# Nanobody variants against a plasmid stabilization protein

The target was a plasmid stabilization system protein from Euryarchaeota, and the binder a 123-residue nanobody. All structures and binding outcomes here were computed, not measured in an assay.

Target sequence: MTWEIILTPGAERDLKNLPKADGKRIVDELTGLANEPYPRSCVKKLKGHKSMPLYSYRVGQYRIIMTIEDNVMVLFIIEIGGRGKIYRKY

Starting nanobody: EVQLVESGGGLVQPGRSLTLSCAASGFSVSTNAAGWYRQAPGKQRELVAAIYGERTDYADSVKGRFTISRDNAKNSIYLQMNSLRPEDTALYYCAKLVVIRLRFGTLYRASYWGQGTQVTVSS

Predicted starting complex, target first:
């Protein structure tokens, strides 16, 4: 079974604002993650988000913030940004 | 192990039909997206058709001529190609797809490929 990827409108805008090559690399990496049997083992759980657990996935200088919905096998991509911006926010 | 084995390619005259077949293993075509890509010489692979559940999507260049279908019992997908044209000449690949949903559409990304089957449309 394979996970689906859903980009929120915000994540979609983040992706469009990146250099074309970086955006392509991020999509390729997320495609690989969606083929992992256990995507949770490939991502880092972020602390301090009790009501909505968040996870981070690294692609070069970028971090991809997501929720993971096991019951429907969906990776919800919330935000894509540079390492410093993501670190301060999350 | 995910495997995809294409068959049914060949040499045909313009205006004729072919059916391509793809036997899948290592995943279920009933619960995953799958589809067909093609690559003409010197060009990038392009998505021709995708099937996911009850949905089908086609490239504009093949709409109305090509039909994708699925046989869950055989774990196979098919591409019926009608009214073939010389520009349909390409190596056709079956692929397992990841679905990426956006606000205004769906993208498909191939995660695994078959070896391809050649379709040549020539007088």
């Amino acid at each position: 079974m394979t996970w689906e990827i859903i980009l929120t409108p915000g994540a979609e805008r983040d992706l469009k604002n990146l250099p074309k090559a970086d955006g392509k690399r991020i999509v390729d990496e997320l495609t690989g993650l969606a083929n992992e049997p256990y995507p949770r083992s490939c991502v880092k759980k972020l602390k301090g988000h009790k009501s909505m657990p968040l996870y981070s996935y690294r692609v070069g200088q970028y971090r991809i913030i997501m929720t993971i919905e096991d019951n429907v096998m969906v990776l919800f991509i919330i935000e894509i940004g540079g390492r410093g911006k993501i670190y301060r926010k999350y | 192990e995910v495997q995809l084995v294409e068959s049914g390619g060949g040499l045909v005259q313009p205006g004729r039909s072919l059916t391509l077949s793809c036997a899948a293993s290592g995943f279920s075509v009933s619960t995953n997206a799958a589809g067909w890509y093609r690559q003409a010489p010197g060009k990038q692979r392009e998505l021709v058709a995708a099937i996911y559940g009850e949905r089908t999507d086609y490239a504009d260049s093949v709409k109305g001529r090509f039909t994708i279908s699925r046989d869950n019992a055989k774990n196979s997908i098919y591409l019926q190609m009608n009214s073939l044209r010389p520009e349909d000449t390409a190596l056709y690949y079956c692929a397992k797809l990841v679905v990426i949903r956006l606000r205004f559409g769906t993208l498909y990304r191939a995660s695994y490929w078959g070896q391809g089957t050649q379709v040549t449309v020539s007088s």

Numbering runs sequentially along each chain and follows no antibody scheme. In the starting model, the nanobody's CDR3 lay alongside a target strand, with binder V99 and R101 pairing backbone to backbone with target I5, and R101 also with target L7. The R101 side chain formed a salt bridge with target E4. Binder V98, I100 and L102 covered a largely nonpolar patch around target I5 and L7, and binder R103 rested on target P9.

Further along CDR3, R109 lay against the target's helical V27 and T31, while binder K96, S111 and Y112 gathered around target N35. From the other loops, binder N32 (CDR1) hydrogen-bonded to target T2, and binder Y52 (CDR2) to target E4.

## 1. Y112→D

Y112→D yielded a binder predicted to grip the target less firmly than the starting design. The CDR3 tyrosine had leaned on target N35, which the short aspartate only grazed. Binder S111 picked up some packing there, apparently too little to compensate, and the edit was dropped.

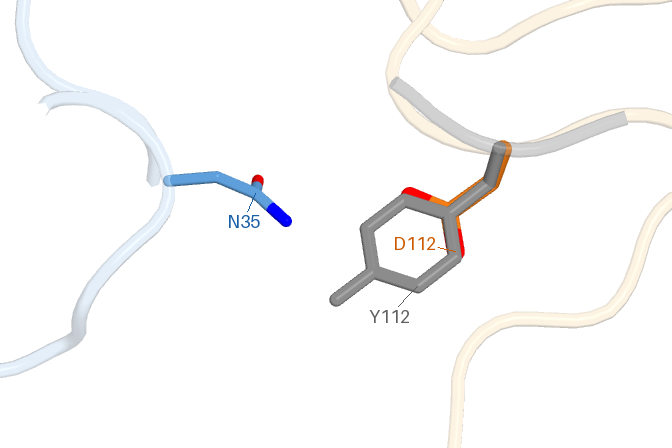
Y112→D beside target N35, with the old side chain gray, the new one orange and the target blue. In every panel, a dashed line is a polar contact in that particular model; the discussion ignores those that don't recur across predictions.

## 2. I100→M

The I100→M variant engaged the target less strongly in the predictions than the starting design did. Methionine kept the contact with target I5 and reached target V27 and T31, and binder R109 gained a salt bridge with target D28, but binder V98 came off I5. A compact, branched side chain may fit this stretch of CDR3 better than a long, flexible one. Isoleucine stayed.

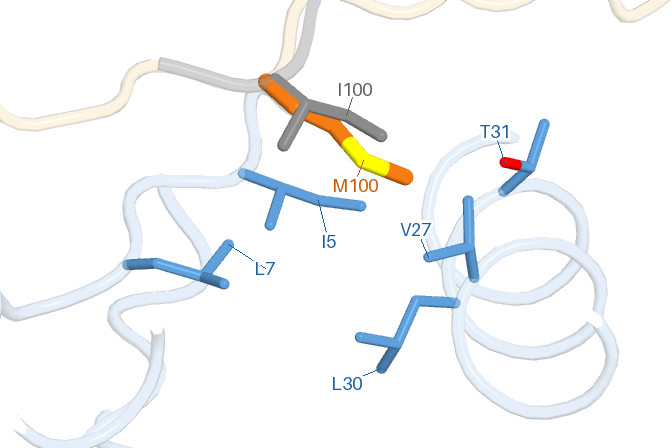
I100→M among target I5, L7, V27, L30 and T31.

## 3. R101→Y and R103→N

R101→Y with R103→N was predicted to be strongly affinity-reducing and was not kept. These CDR3 arginines had supplied the salt bridge to target E4 and packing against target I6 and P9. The variant could not be placed reliably on the target. Losing the charge opposite E4 is a plausible cause, though neither edit was tested alone.

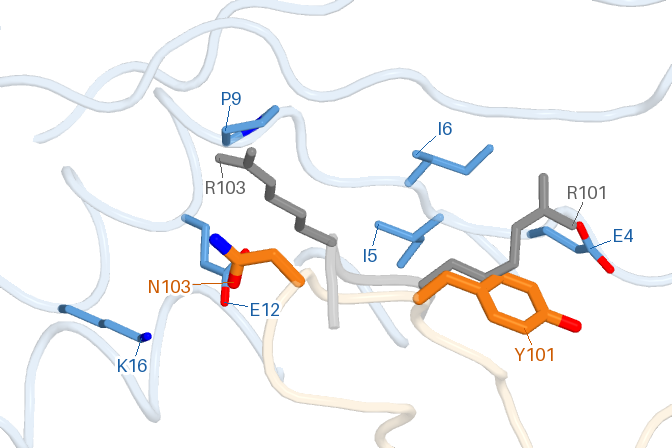
R101→Y and R103→N laid onto the earlier design's pose, near target E4, I6 and P9.

## 4. V99→A and Y108→W

V99→A with Y108→W gave a binder expected to hold the target more firmly than the start, and it became the best design so far. Alanine preserved the backbone bond to target I5, and neither aromatic residue at CDR3 position 108 made steady contact.

Elsewhere, target E4 gained a salt bridge from binder R55 and packing from binder R101. However, binder V98 and R103 lost packing on target I5 and P9, respectively, and binder R109 came near the like-charged target K24. These mixed changes did not clearly explain the gain or assign it to either edit.

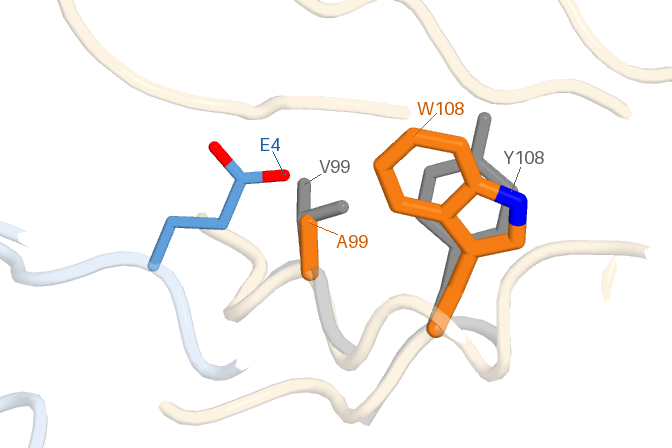
V99→A and Y108→W, shown with target E4.

## 5. R109→S

The R109→S variant was predicted to engage the target more strongly than the best design so far, and was carried forward. Arginine had lain across target V27 and T31 and paired with target D28, but its charge sat close to target K24. Serine tucked against T31 and hydrogen-bonded to it. Binder L107 now covered V27, and binder V98 returned to target I5, although binder R55 lost its salt bridge. A small, neutral side chain probably relieved repulsion and let CDR3 settle against the helix.

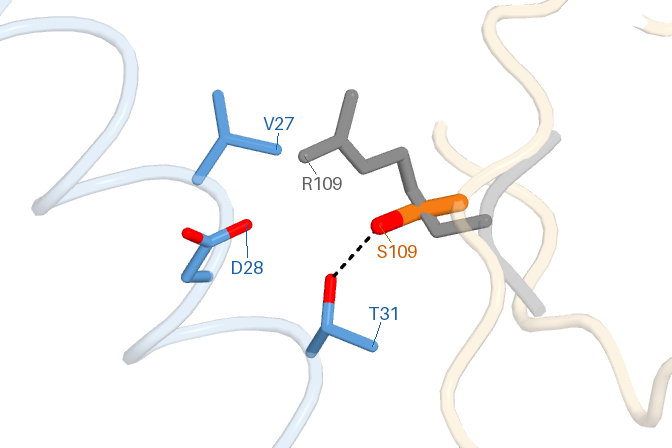
R109→S opposite target V27, D28 and T31.

## 6. V98→Q and R103→H

The calculations classed V98→Q with R103→H as affinity-reducing, and both were dropped. Histidine retained the contacts that arginine by then made with target P9 and E12. Glutamine found a hydrogen bond to the backbone of target W3 but gave up valine's contact with target A34. The bonds from binder A99 to target I5 and binder S111 to target N35 also disappeared. This suggests that a longer, polar residue at 98 disturbed the strand pairing, though histidine may have contributed.

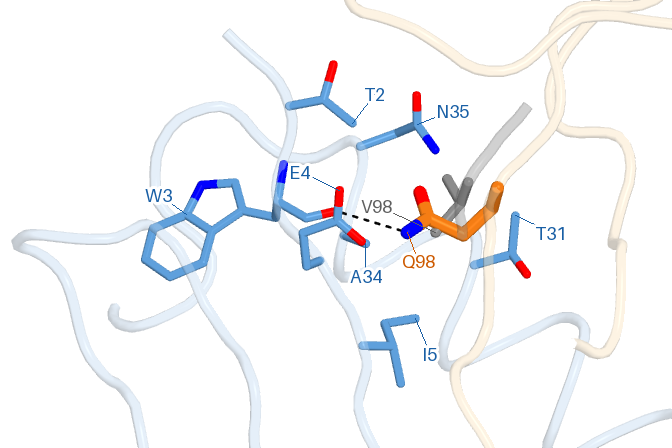
V98→Q surrounded by target W3, I5, T31 and A34.

## 7. Y52→A and I100→K

Y52→A with I100→K produced a far weaker predicted grip than the best design so far and was discarded. No dependable bound arrangement emerged. Alanine removed the CDR2 side chain that had hydrogen-bonded to target E4, while lysine brought a charge to where isoleucine had met the nonpolar target I5. Either could have been costly.

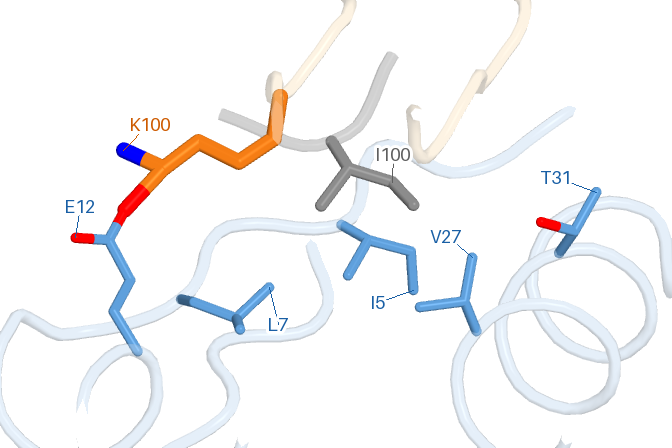
I100→K near target I5, L7, E12, V27 and T31.

## 8. I100→Q and L102→K

The variant carrying I100→Q and L102→K was computed to engage the target far less strongly than the best design so far, which stood. Binder I100 had covered target I5, and binder L102 had lain against target L7 and E12. Lysine might in principle pair with E12, but the variant's position on the target was uncertain. Making both residues polar probably removed much of CDR3's hydrophobic anchoring.

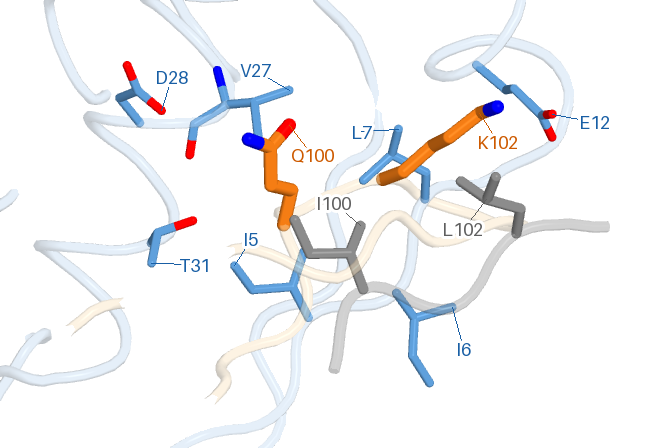
I100→Q and L102→K laid onto the earlier design's pose, near target I5, L7 and E12.

## 9. S111→I

S111→I came out roughly affinity-neutral in the predictions, so serine remained. Isoleucine exchanged a hydrogen bond to target N35 for packing against target T31 and N35. Binder Y112 gained a hydrogen bond to N35, while binder K96 lost one to target T2. Gains and losses at this end of CDR3 seem to have balanced.

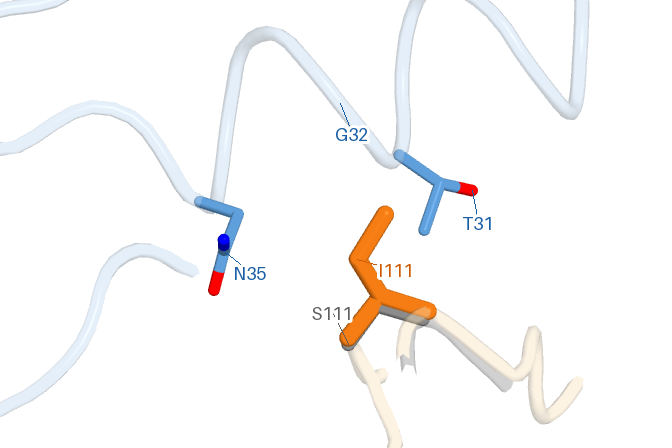
S111→I beside target T31, G32 and N35.

## 10. Y112→R

Y112→R yielded a binder modelled to grip about as firmly as the best design so far, and was not adopted. By this stage tyrosine only brushed target N35, and arginine found no lasting partner. The earlier loss with aspartate may have reflected its negative charge, or the closer contact that tyrosine made in the starting design.

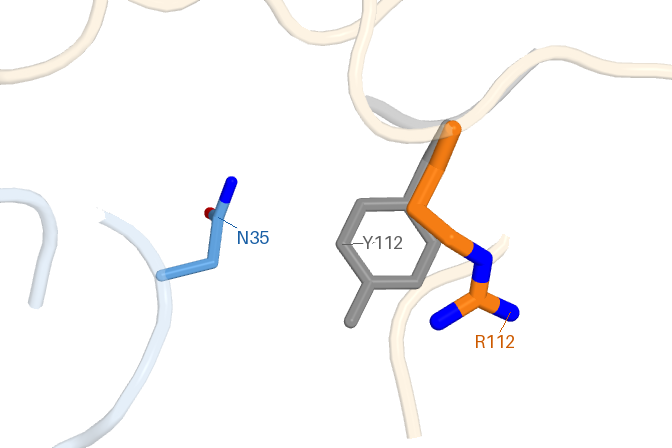
Y112→R near target N35.

## 11. A99→V and T106→I

The A99→V and T106→I variant was predicted to engage the target more strongly than the best design so far, and took its place. Valine, like alanine, touched target E4 and paired through its backbone with target I5. Neither residue at CDR3 position 106 contacted the target steadily, but binder I100 now reached target L7.

Both new side chains are β-branched and might support an extended CDR3, although threonine shares that shape. Since opposite swaps at 99 had each accompanied a predicted gain, always with a partner edit, no preference between alanine and valine was established.

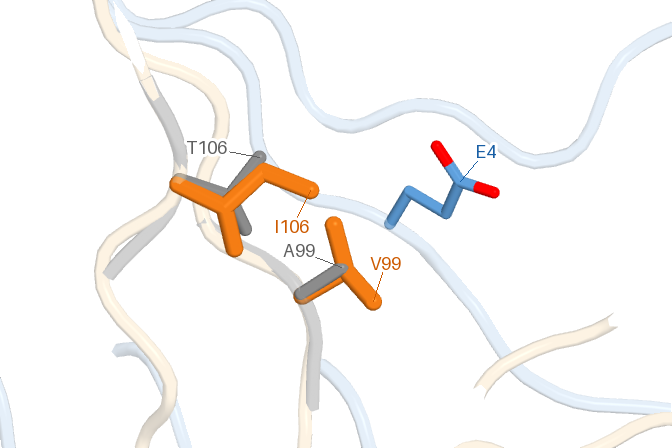
A99→V and T106→I, shown with target E4.

## 12. S109→N

S109→N was computed to be about affinity-neutral, and serine was retained. Asparagine kept a hydrogen bond to target T31, added one to target D28 and shifted its packing from T31 to target V27. The result fits the idea that this helical surface suits a modest, uncharged polar residue, with little to gain from extra hydrogen bonding.

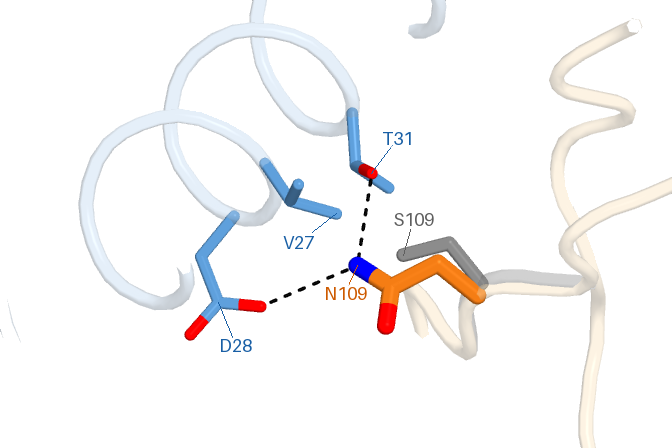
S109→N opposite target V27, D28 and T31.

## 13. N32→L and V99→L

N32→L with V99→L gave a binder expected to grip far less firmly than the best design so far, and was set aside. In CDR1, leucine still touched target T2 but lost the hydrogen bond. In CDR3, leucine kept the backbone bond to target I5 but lost contact with target E4, while binder Y112 gained packing on target N35. The larger side chain at 99 may have fitted poorly, but these modest changes did not explain so large a drop or separate the edits.

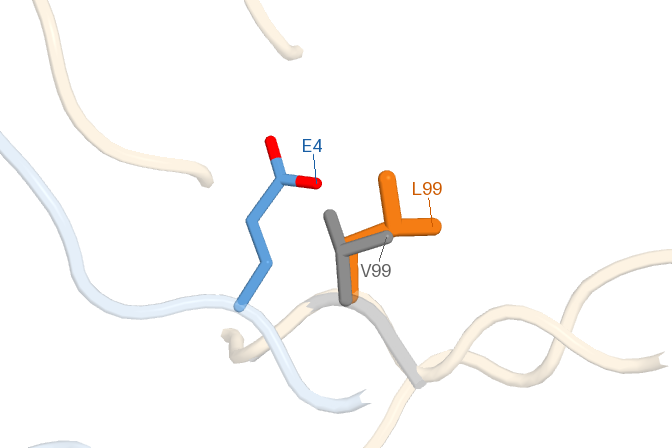
V99→L beside target E4.

## 14. E54→G

In the model, the E54→G variant engaged the target about as strongly as the best design so far. Neither residue at this CDR2 position made sustained contact, which probably explains the tolerance. Binder I100 slipped off target L7 without evident cost, and glutamate stayed.

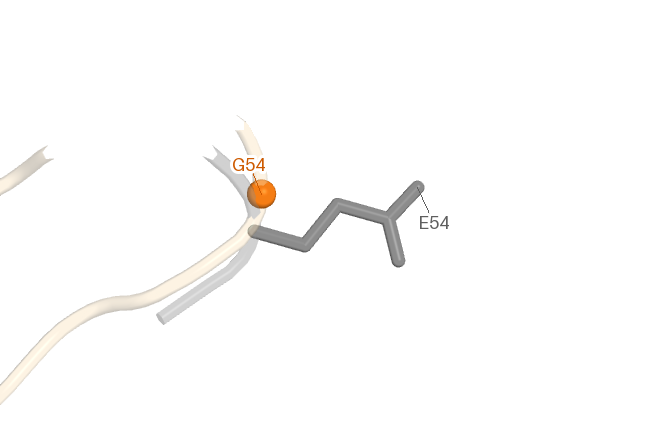
E54→G, with no target residue close enough to be drawn.

## 15. L102→F

L102→F was predicted to be affinity-reducing, so leucine was kept. Phenylalanine met the same target residues, L7 and E12, but its CDR3 neighbours lost contacts: I100 its packing on L7, and R103 its backbone hydrogen bond to E12. The rigid ring was probably too bulky here, despite being hydrophobic.

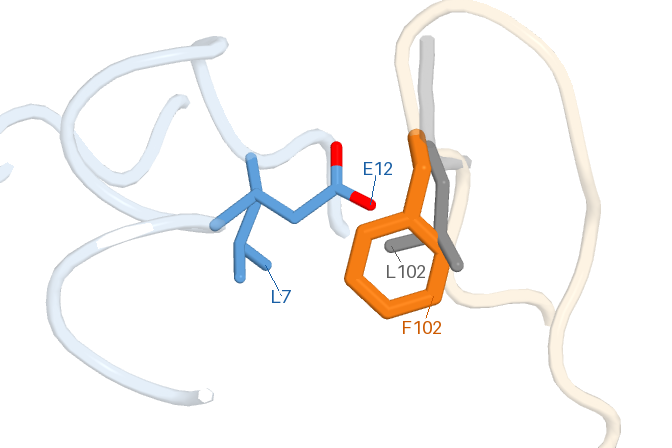
L102→F against target L7 and E12.

## 16. N32→H

N32→H left the predicted grip about as firm as that of the best design so far, and was not carried forward. Histidine rested on target T2 without asparagine's hydrogen bond. That CDR1 bond therefore looked dispensable, which hints that the drop in variant 13 came from position 99 or from some other property of leucine at 32.

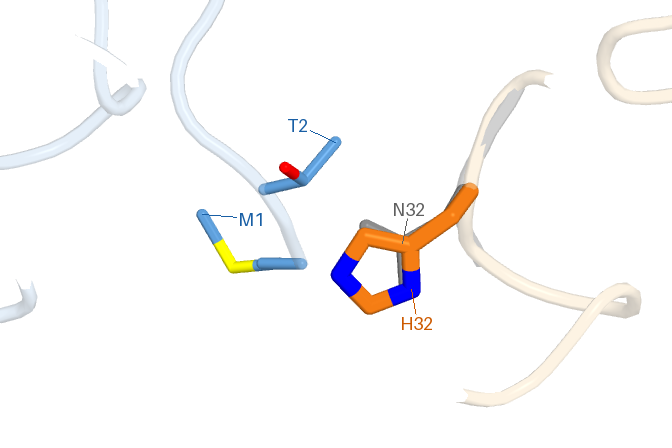
N32→H beside target M1 and T2.

## The final design

The best design overall was variant 11, which differed from the start by T106→I, Y108→W and R109→S, position 99 having returned to valine. It was predicted to bind far better than the start, and its interface was modelled with confidence.

Final nanobody: EVQLVESGGGLVQPGRSLTLSCAASGFSVSTNAAGWYRQAPGKQRELVAAIYGERTDYADSVKGRFTISRDNAKNSIYLQMNSLRPEDTALYYCAKLVVIRLRFGILWSASYWGQGTQVTVSS

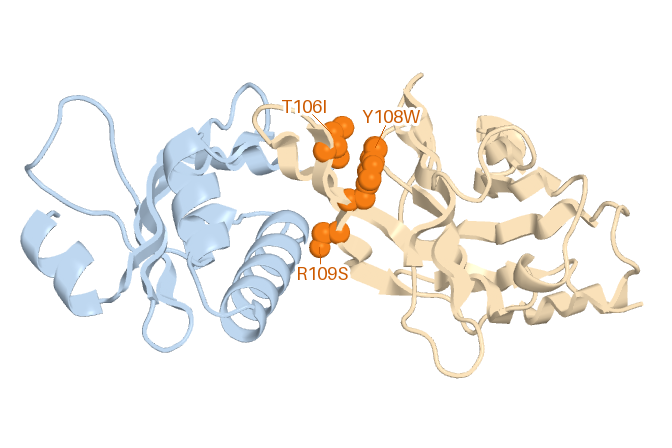
The final complex, with the target pale blue, the binder pale orange and the side chains that differ from the start as orange spheres.

## What this target wants from a binder

The predictions favored a CDR3 whose backbone, at 99 and 101, paired with target I5 and L7, supported by compact aliphatic side chains at binder V98, I100 and L102. Position 99 accommodated valine or alanine. The better designs also kept binder R101 and Y52 as charged and polar partners for target E4, and binder R103 against target P9, though none of these was changed alone.

Opposite target T31, the predictions preferred serine or asparagine to arginine at binder 109. They also favored designs carrying I106 and W108, whose individual effects were unresolved. Binder positions 32, 54, 111 and 112 tolerated histidine, glycine, isoleucine and arginine, respectively.

The predictions argued against methionine at 100, phenylalanine at 102 and aspartate at 112. On the evidence of paired edits, they also disfavored polar or charged residues at 98, 100 and 102, replacing the arginines at 101 and 103 together, and leucines at both 32 and 99.